Engineer: What is the target?

Analyst: A bacterial integron gene cassette protein, or possibly one domain of it.

Engineer: Here is its sequence: MEPKNLREGLVCRIVHLDTPASNSLSTAQNTHFRLNGGVMLNPVAAIAVWDRMLALPHGDQMRCHTPRYAICLNFDDGRFYNAAICWDCNNISVSTSGEYSWRTFDAKSEAAQSLLAYIRDLVPDDDTET

And here is our starting design, a 68-residue minibinder: MTEIEVIVEFDDGETETFKYKTKSDDYFEILRFFKKYAAEQNKDAKHIKLTIRFEDSDEVFEFKMFLR

Co-folded model of the target and the binder:
């Protein structure tokens, strides 16, 4: 993925919605998330976070999907890539310009825990737990 | 169309408040607009905090944006 064509990238907290709302994000069919704060990164940093996610070691598929974080990329030509990452469930739901896919990763791996810590440091804290 | 309130806080503590209606469900359009606006209004600011409230929500959403 090339950073020079990236218009912006967002790393954000998300909360599941039963129905779509303003500013909702969808990364899987019939799944909607509300944005709950985030950080807009420059293109180089945003692509680096996305690539780091893609490099996570594979893990066993679990039957849940309760992601708390998302990475969102928008390109100059209107393409978009949205990923909701669930460390509790070893999976990532991905939406790319009208296509949905799933990935697995080992959430207990050092790489996955390091990425989680990095994302938590980037995104503004919300004192109210949900 | 939904009404939103956006508060832009510059890193020197100055704030500006906007209240307007939009039909956009592309959250990047909102963030992109205020990033560009803030960068043009204050050449010295390095980052902003953007606070967004939608009329159909009782929660406040915060975003951090690096301008330069």
């Amino acid at each position: 993925m090339e950073p020079k064509n990236l218009r912006e990238g967002l790393v954000c907290r998300i909360v599941h919605l039963d129905t779509p709302a303003s500013n909702s994000l969808s990364t899987a069919q019939n799944t909607h998330f509300r944005l709950n704060g985030g950080v807009m990164l420059n293109p180089v940093a945003a692509i680096a976070v996305w690539d780091r996610m893609l490099a996570l070691p594979h893990g066993d598929q679990m039957r849940c999907h309760t992601p708390r974080y998302a990475i969102c990329l928008n390109f100059d030509d209107g393409r978009f890539y949205n990923a909701a990452i669930c460390w509790d469930c070893n999976n990532i739901s991905v939406s790319t310009s009208g296509e949905y896919s799933w990935r697995t990763f080992d959430a207990k791996s050092e790489a996955a825990q390091s990425l989680l810590a990095y994302i938590r440091d980037l995104v503004p804290d919300d004192d109210t737990e949900t | 169309m939904t009404e939103i309130e956006v508060i832009v806080e510059f890193d020197d503590g100055e704030t500006e408040t906007f209240k307007y209606k939009t039909k956009s469900d592309d959250y990047f359009e909102i963030l992109r607009f205020f990033k560009k606006y803030a960068a043009e209004q204050n050449k010295d600011a390095k980052h902003i905090k953007l606070t967004i409230r939608f009329e159909d929500s009782d929660e406040v959403f915060e975003f951090k944006m690096f301008l330069r």

Where is the site?

Analyst: Mostly on target strands, around R7, E8, L10 and R34 through L41, with S22 and N23 in a neighbouring loop. The binder presents its first helix and fourth strand. All structures and binding outcomes here are computer predictions, not measurements.

Engineer: The first trial makes Y27N and E62R in the binder. True or false: predicted binding changes very little.

Analyst: True, so the start remains the incumbent. On the helix, Y27 rests against target N23 and L35; asparagine keeps the L35 contact and hydrogen-bonds to N23. Strand position 62 bonds to target G38 through its backbone, which arginine does too.

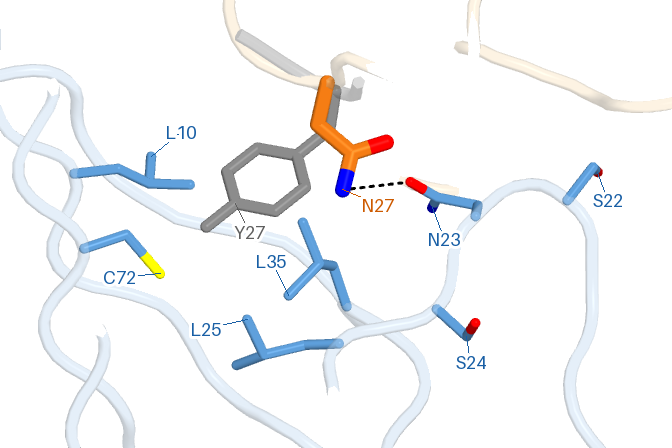
Y27N near target N23 and L35, with the old side chain gray, the new one orange and target residues blue. These views use one predicted model apiece and draw its polar contacts as dashes; the description keeps to bonds found in a majority of the models.

Engineer: What would you expect from D25N with L31F?

Analyst: Roughly unchanged binding, and neither is kept. Loop residue D25 only grazes target N23, while asparagine hydrogen-bonds to the backbone of S22. On the helix, phenylalanine covers target L10 and M40 as leucine does, suggesting either hydrophobic side chain serves.

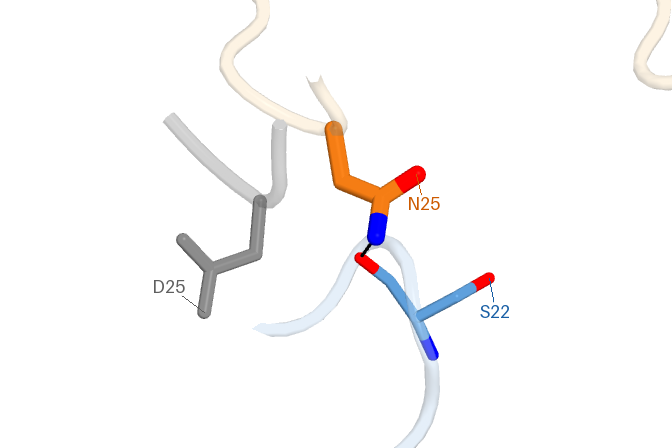
D25N with target S22.

Engineer: Does Y27N with M65V make the binder less effective?

Analyst: No, it is predicted to be far more effective, and becomes the incumbent. N27 touches target L35 but loses N23, and V65, on the strand, meets target M40 as methionine does. The contacts don't explain the gain. Valine favors strands and may steady this one, but M65V is not tested alone.

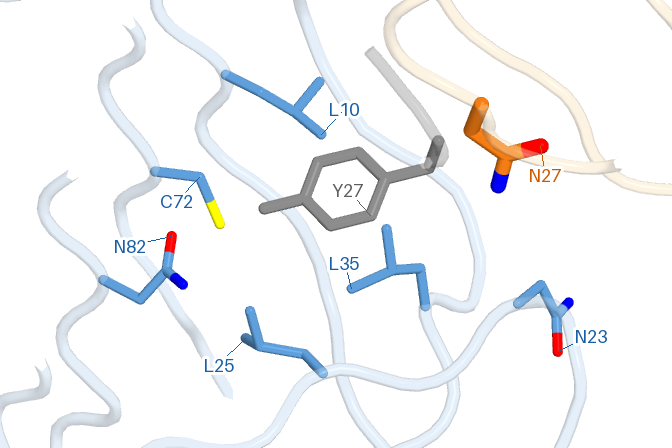
Y27N among target L10, N23 and L35.

Engineer: Would V65I help or hurt?

Analyst: Hurt, in the prediction, so valine stays. Both side chains lie against target M40. Isoleucine's extra carbon may fit less comfortably in this design, though the contacts show no difference.

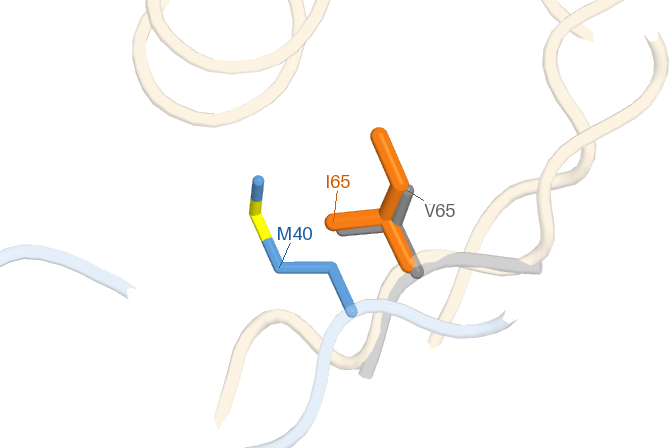
V65I with target M40.

Engineer: True or false: E59R makes little difference to predicted binding.

Analyst: True, and E59 stays. This loop glutamate forms a salt bridge with target R34, whereas arginine puts two positive charges close together. Since even that reversal is tolerated, the bridge probably contributes little.

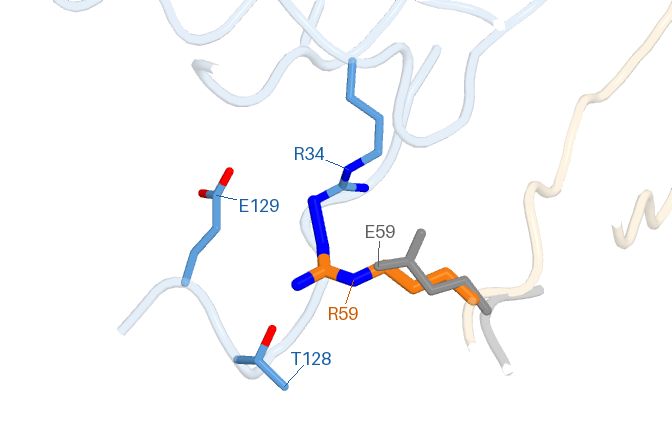
E59R with target R34, T128 and E129.

Engineer: What should we expect from L31Q and K64H together?

Analyst: Much weaker predicted binding, so both are dropped. In the incumbent, L31 leans on target M40, and the K64 backbone pairs with G38 and M40. The variant cannot be placed reliably on the target. Polar glutamine may suit that greasy patch poorly, or histidine may disturb the strand; this trial cannot separate them.

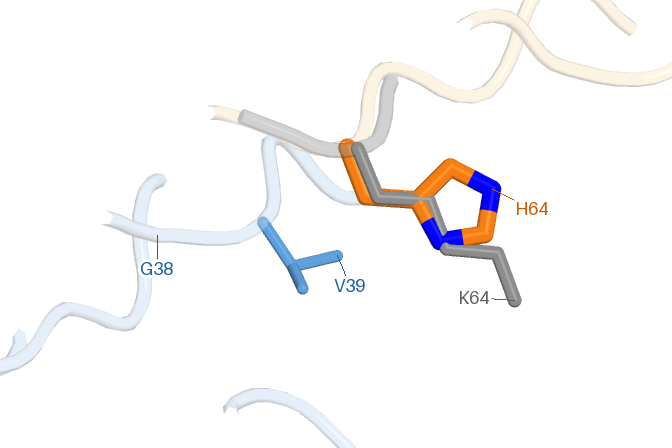
K64H beside target G38 and V39.

Engineer: Does N27S make the binder less effective?

Analyst: No, the model finds it about equally effective, and N27 stays. Serine trades asparagine's contact with target L35 for a hydrogen bond to N23. This helix position seems to accept either small polar residue.

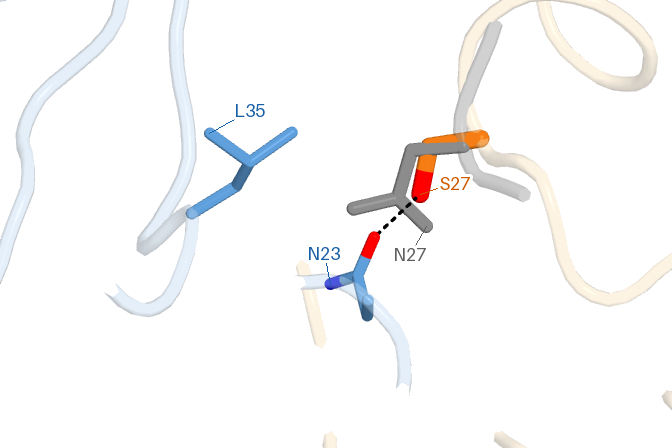
N27S with target N23 and L35.

Engineer: Would F28I help or hurt?

Analyst: It is predicted to help, and gives the new incumbent. From the helix, phenylalanine reaches target E8, L10, M40, C72 and N74. Isoleucine keeps only E8 and L10, while binder K64 regains a contact with target V39. Perhaps the smaller hydrophobic side chain lets the binder settle better; touching more residues need not mean a better fit.

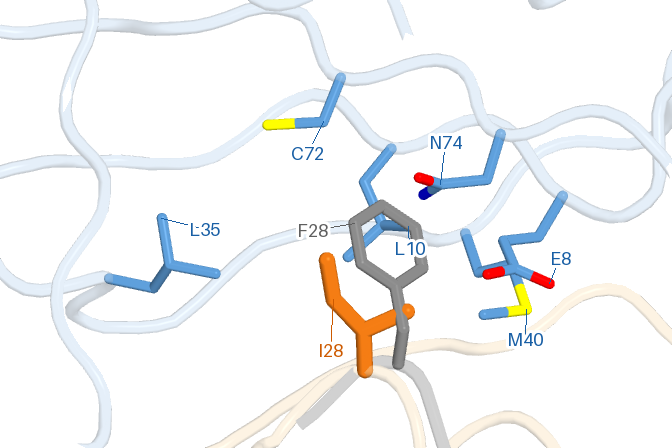
F28I among target E8, L10, M40, C72 and N74.

Engineer: Now V65I on this incumbent. True or false: predicted binding hardly moves.

Analyst: True, and valine stays. Either residue again contacts target M40. The earlier penalty is absent with I28 present, so tolerance for the extra carbon may depend on the surrounding packing.

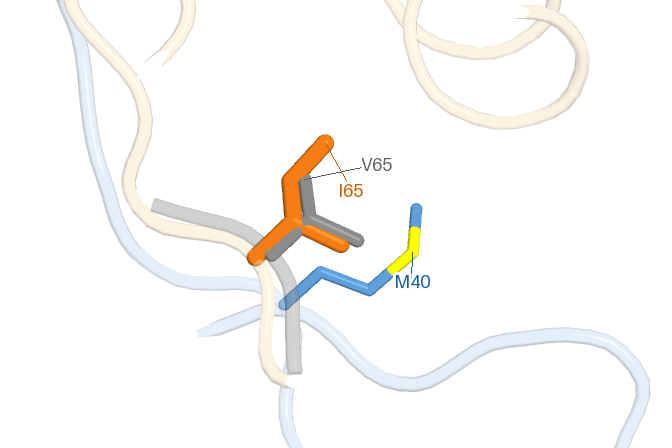
V65I next to target M40.

Engineer: What would you expect of F61T?

Analyst: About the same binding, so it is not carried forward. On the binder's strand, phenylalanine lies against target R34, while threonine touches N36 instead. The aromatic ring appears dispensable here.

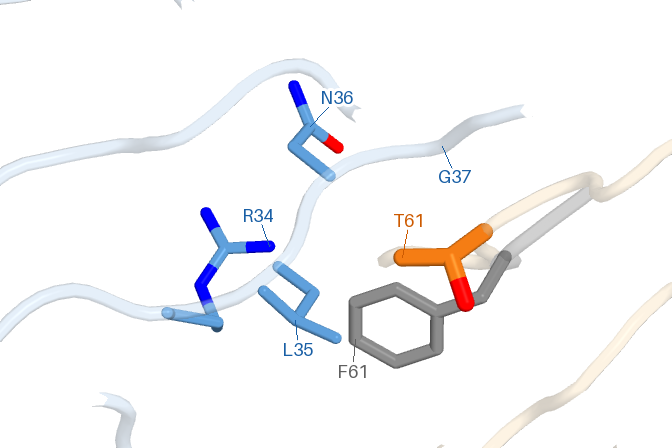
F61T along target R34 to G37.

Engineer: Does F63L with F66D leave the binder less effective?

Analyst: Yes, far less in the prediction, and both are discarded. In the incumbent's strand, F63 covers target G37 and G38, while F66 contacts V39 and L41 and makes a backbone hydrogen bond with M40. No dependable bound arrangement emerges for the variant. Losing either ring could be responsible, and aspartate is a poor partner for hydrophobic residues.

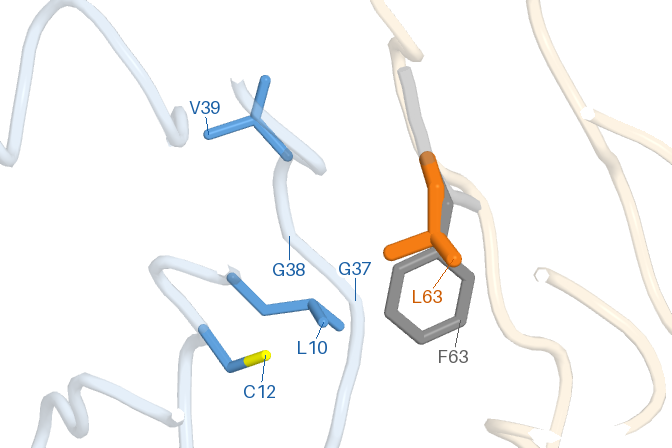
F63L laid onto the earlier design's pose, near target L10, G37 and G38.

Engineer: Would F63V alone help or hurt?

Analyst: Hurt badly, by prediction, so F63 stays. Valine touches target G38 and V39 but leaves G37, and binder F61 loses target R34. New contacts elsewhere do not compensate. Glycines have no side chain, so they likely leave a flat surface that a broad ring covers and valine cannot.

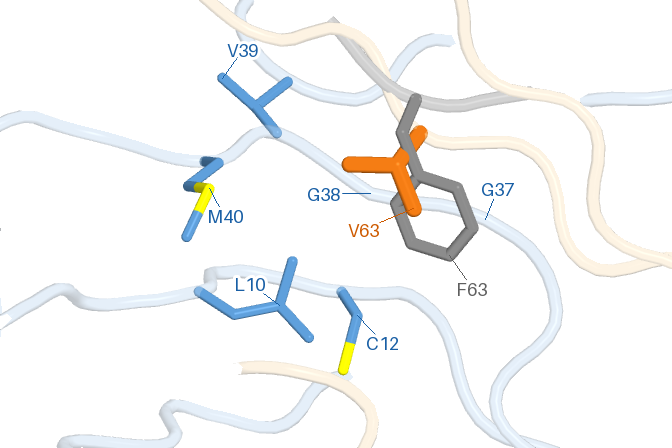
F63V with target G37, G38 and V39.

Engineer: True or false: E59H with V65A leaves predicted binding much as it is.

Analyst: False; it deteriorates sharply, and the incumbent stands. Histidine replaces the salt bridge to target R34 with a hydrogen bond and packing, while alanine scarcely reaches target M40. Since position 59 tolerates arginine, I suspect the lost bulk at 65, though neither substitution is isolated.

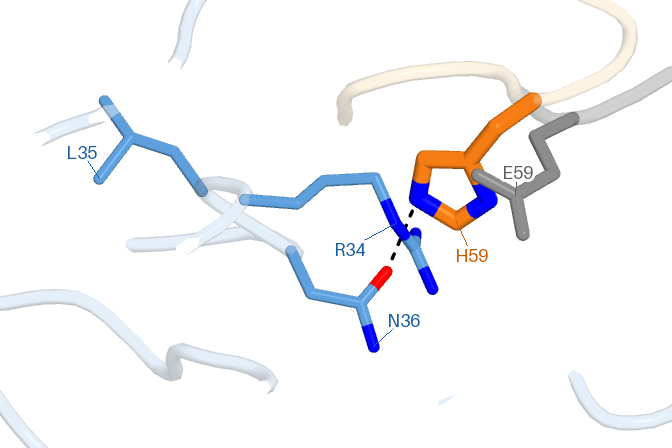
E59H with target R34, L35 and N36.

Engineer: What would you expect with E59D and F61V?

Analyst: Essentially unchanged binding, and neither is adopted. Aspartate preserves the salt bridge to target R34, and valine, like threonine earlier, shifts position 61 from R34 to N36. This end of the interface looks forgiving.

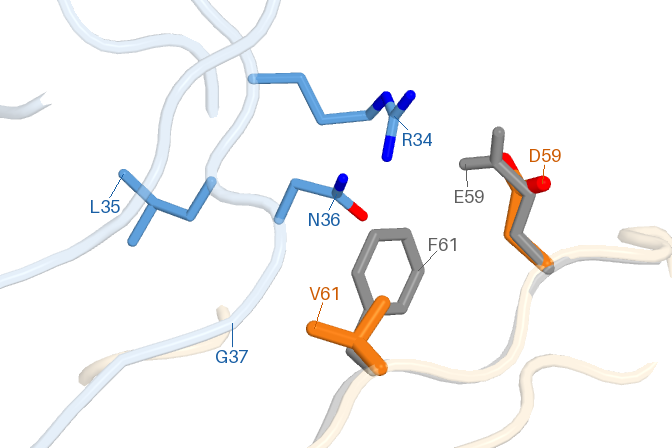
F61V and E59D along target R34 to G37.

Engineer: Does R32Y make the binder less effective?

Analyst: Yes, it is predicted to, so R32 stays. This helix arginine forms a salt bridge with target E8, despite lying against the positive R7. Tyrosine touches both but carries no charge. A new bridge from binder E29 to target R7 apparently fails to make up for the lost one.

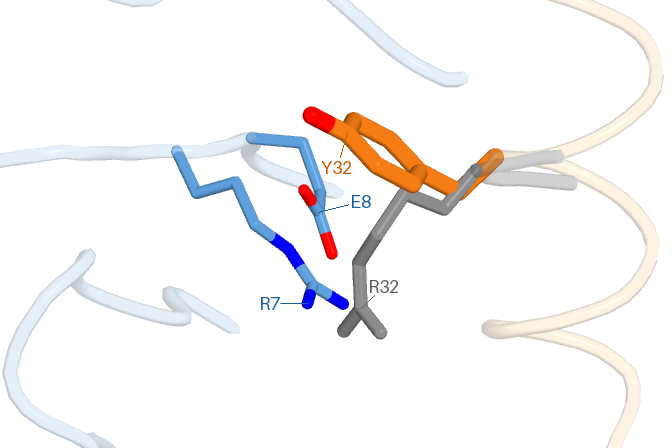
R32Y with target R7 and E8.

Engineer: Would K35E with F63I help or hurt?

Analyst: The prediction is that they hurt greatly, and neither is kept. In the incumbent, helix residue K35 just brushes target M40, and F63 covers G37 and G38. The variant has no convincing bound position. Losing the ring could be enough, given F63V, but the charge reversal may contribute.

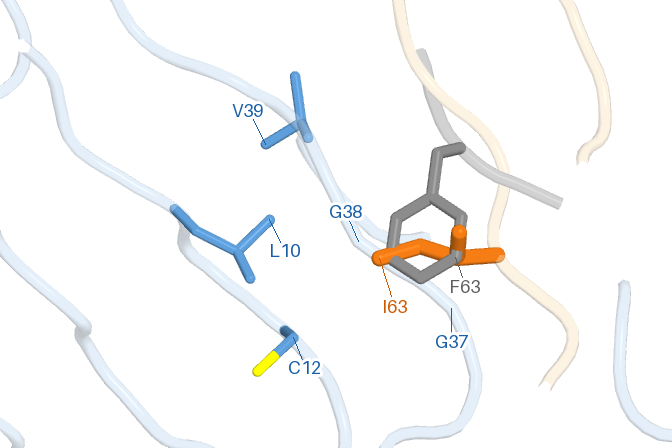
F63I near target L10, G37 and G38.

Engineer: True or false: D44K with E62R barely changes predicted binding.

Analyst: False; it improves, and this becomes the incumbent. Loop position 44 has no consistent target contact before or after, and 62 keeps its backbone bond to target G38, so contacts offer no explanation. Both swap negative charge for positive, which might suit acidic target residues such as D125. Neither can be credited alone, and E62R brings no gain in its earlier pairing with Y27N.

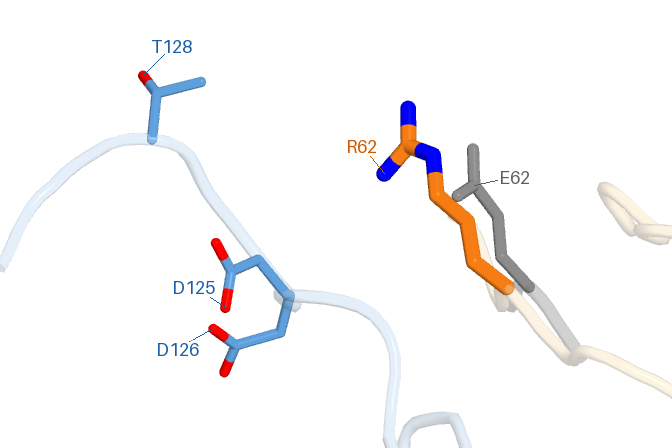
E62R with target D125, D126 and T128.

Engineer: What would you expect from D25E?

Analyst: Binding about as before, so D25 stays. This loop aspartate hydrogen-bonds to target S22 and makes a backbone hydrogen bond with N23. The longer glutamate keeps only the latter, suggesting the S22 bond matters little.

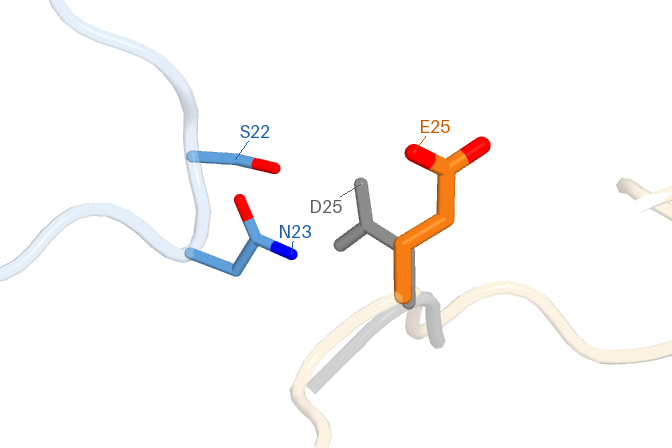
D25E with target S22 and N23.

Engineer: Which design is best overall?

Analyst: The one carrying Y27N, F28I, D44K, E62R and M65V. It is predicted to bind far better than the start, with a confidently modelled interface. Its sequence is: MTEIEVIVEFDDGETETFKYKTKSDDNIEILRFFKKYAAEQNKKAKHIKLTIRFEDSDEVFRFKVFLR

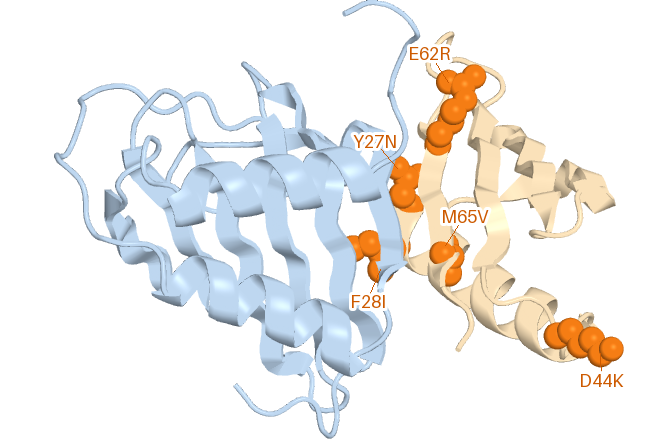
The final complex, with the target pale blue, the binder pale orange and side chains that differ from the start as orange spheres.

Engineer: What does this target want from a binder?

Analyst: The predictions favor a strand whose backbone, at binder positions 62, 64 and 66, pairs with target G38 and M40. They favor phenylalanine at 63 over the target's glycines, and valine at 65 against M40, with isoleucine tolerated in only one background. The best design also keeps F66 against target V39 and L41, although its contribution is not isolated.

On the helix, they favor isoleucine over phenylalanine at 28, beside target L10, and arginine at 32 to pair with target E8. A hydrophobic residue at 31 appears to suit target M40. Positive charges at 44 and 62 are favored as a pair, while binder positions 25, 27, 59 and 61 allow some variety.

Avoid shrinking F63 or replacing R32 with tyrosine. Be wary, too, of L31Q, K64H, V65A and F66D, though each is predicted to fare badly only alongside another substitution.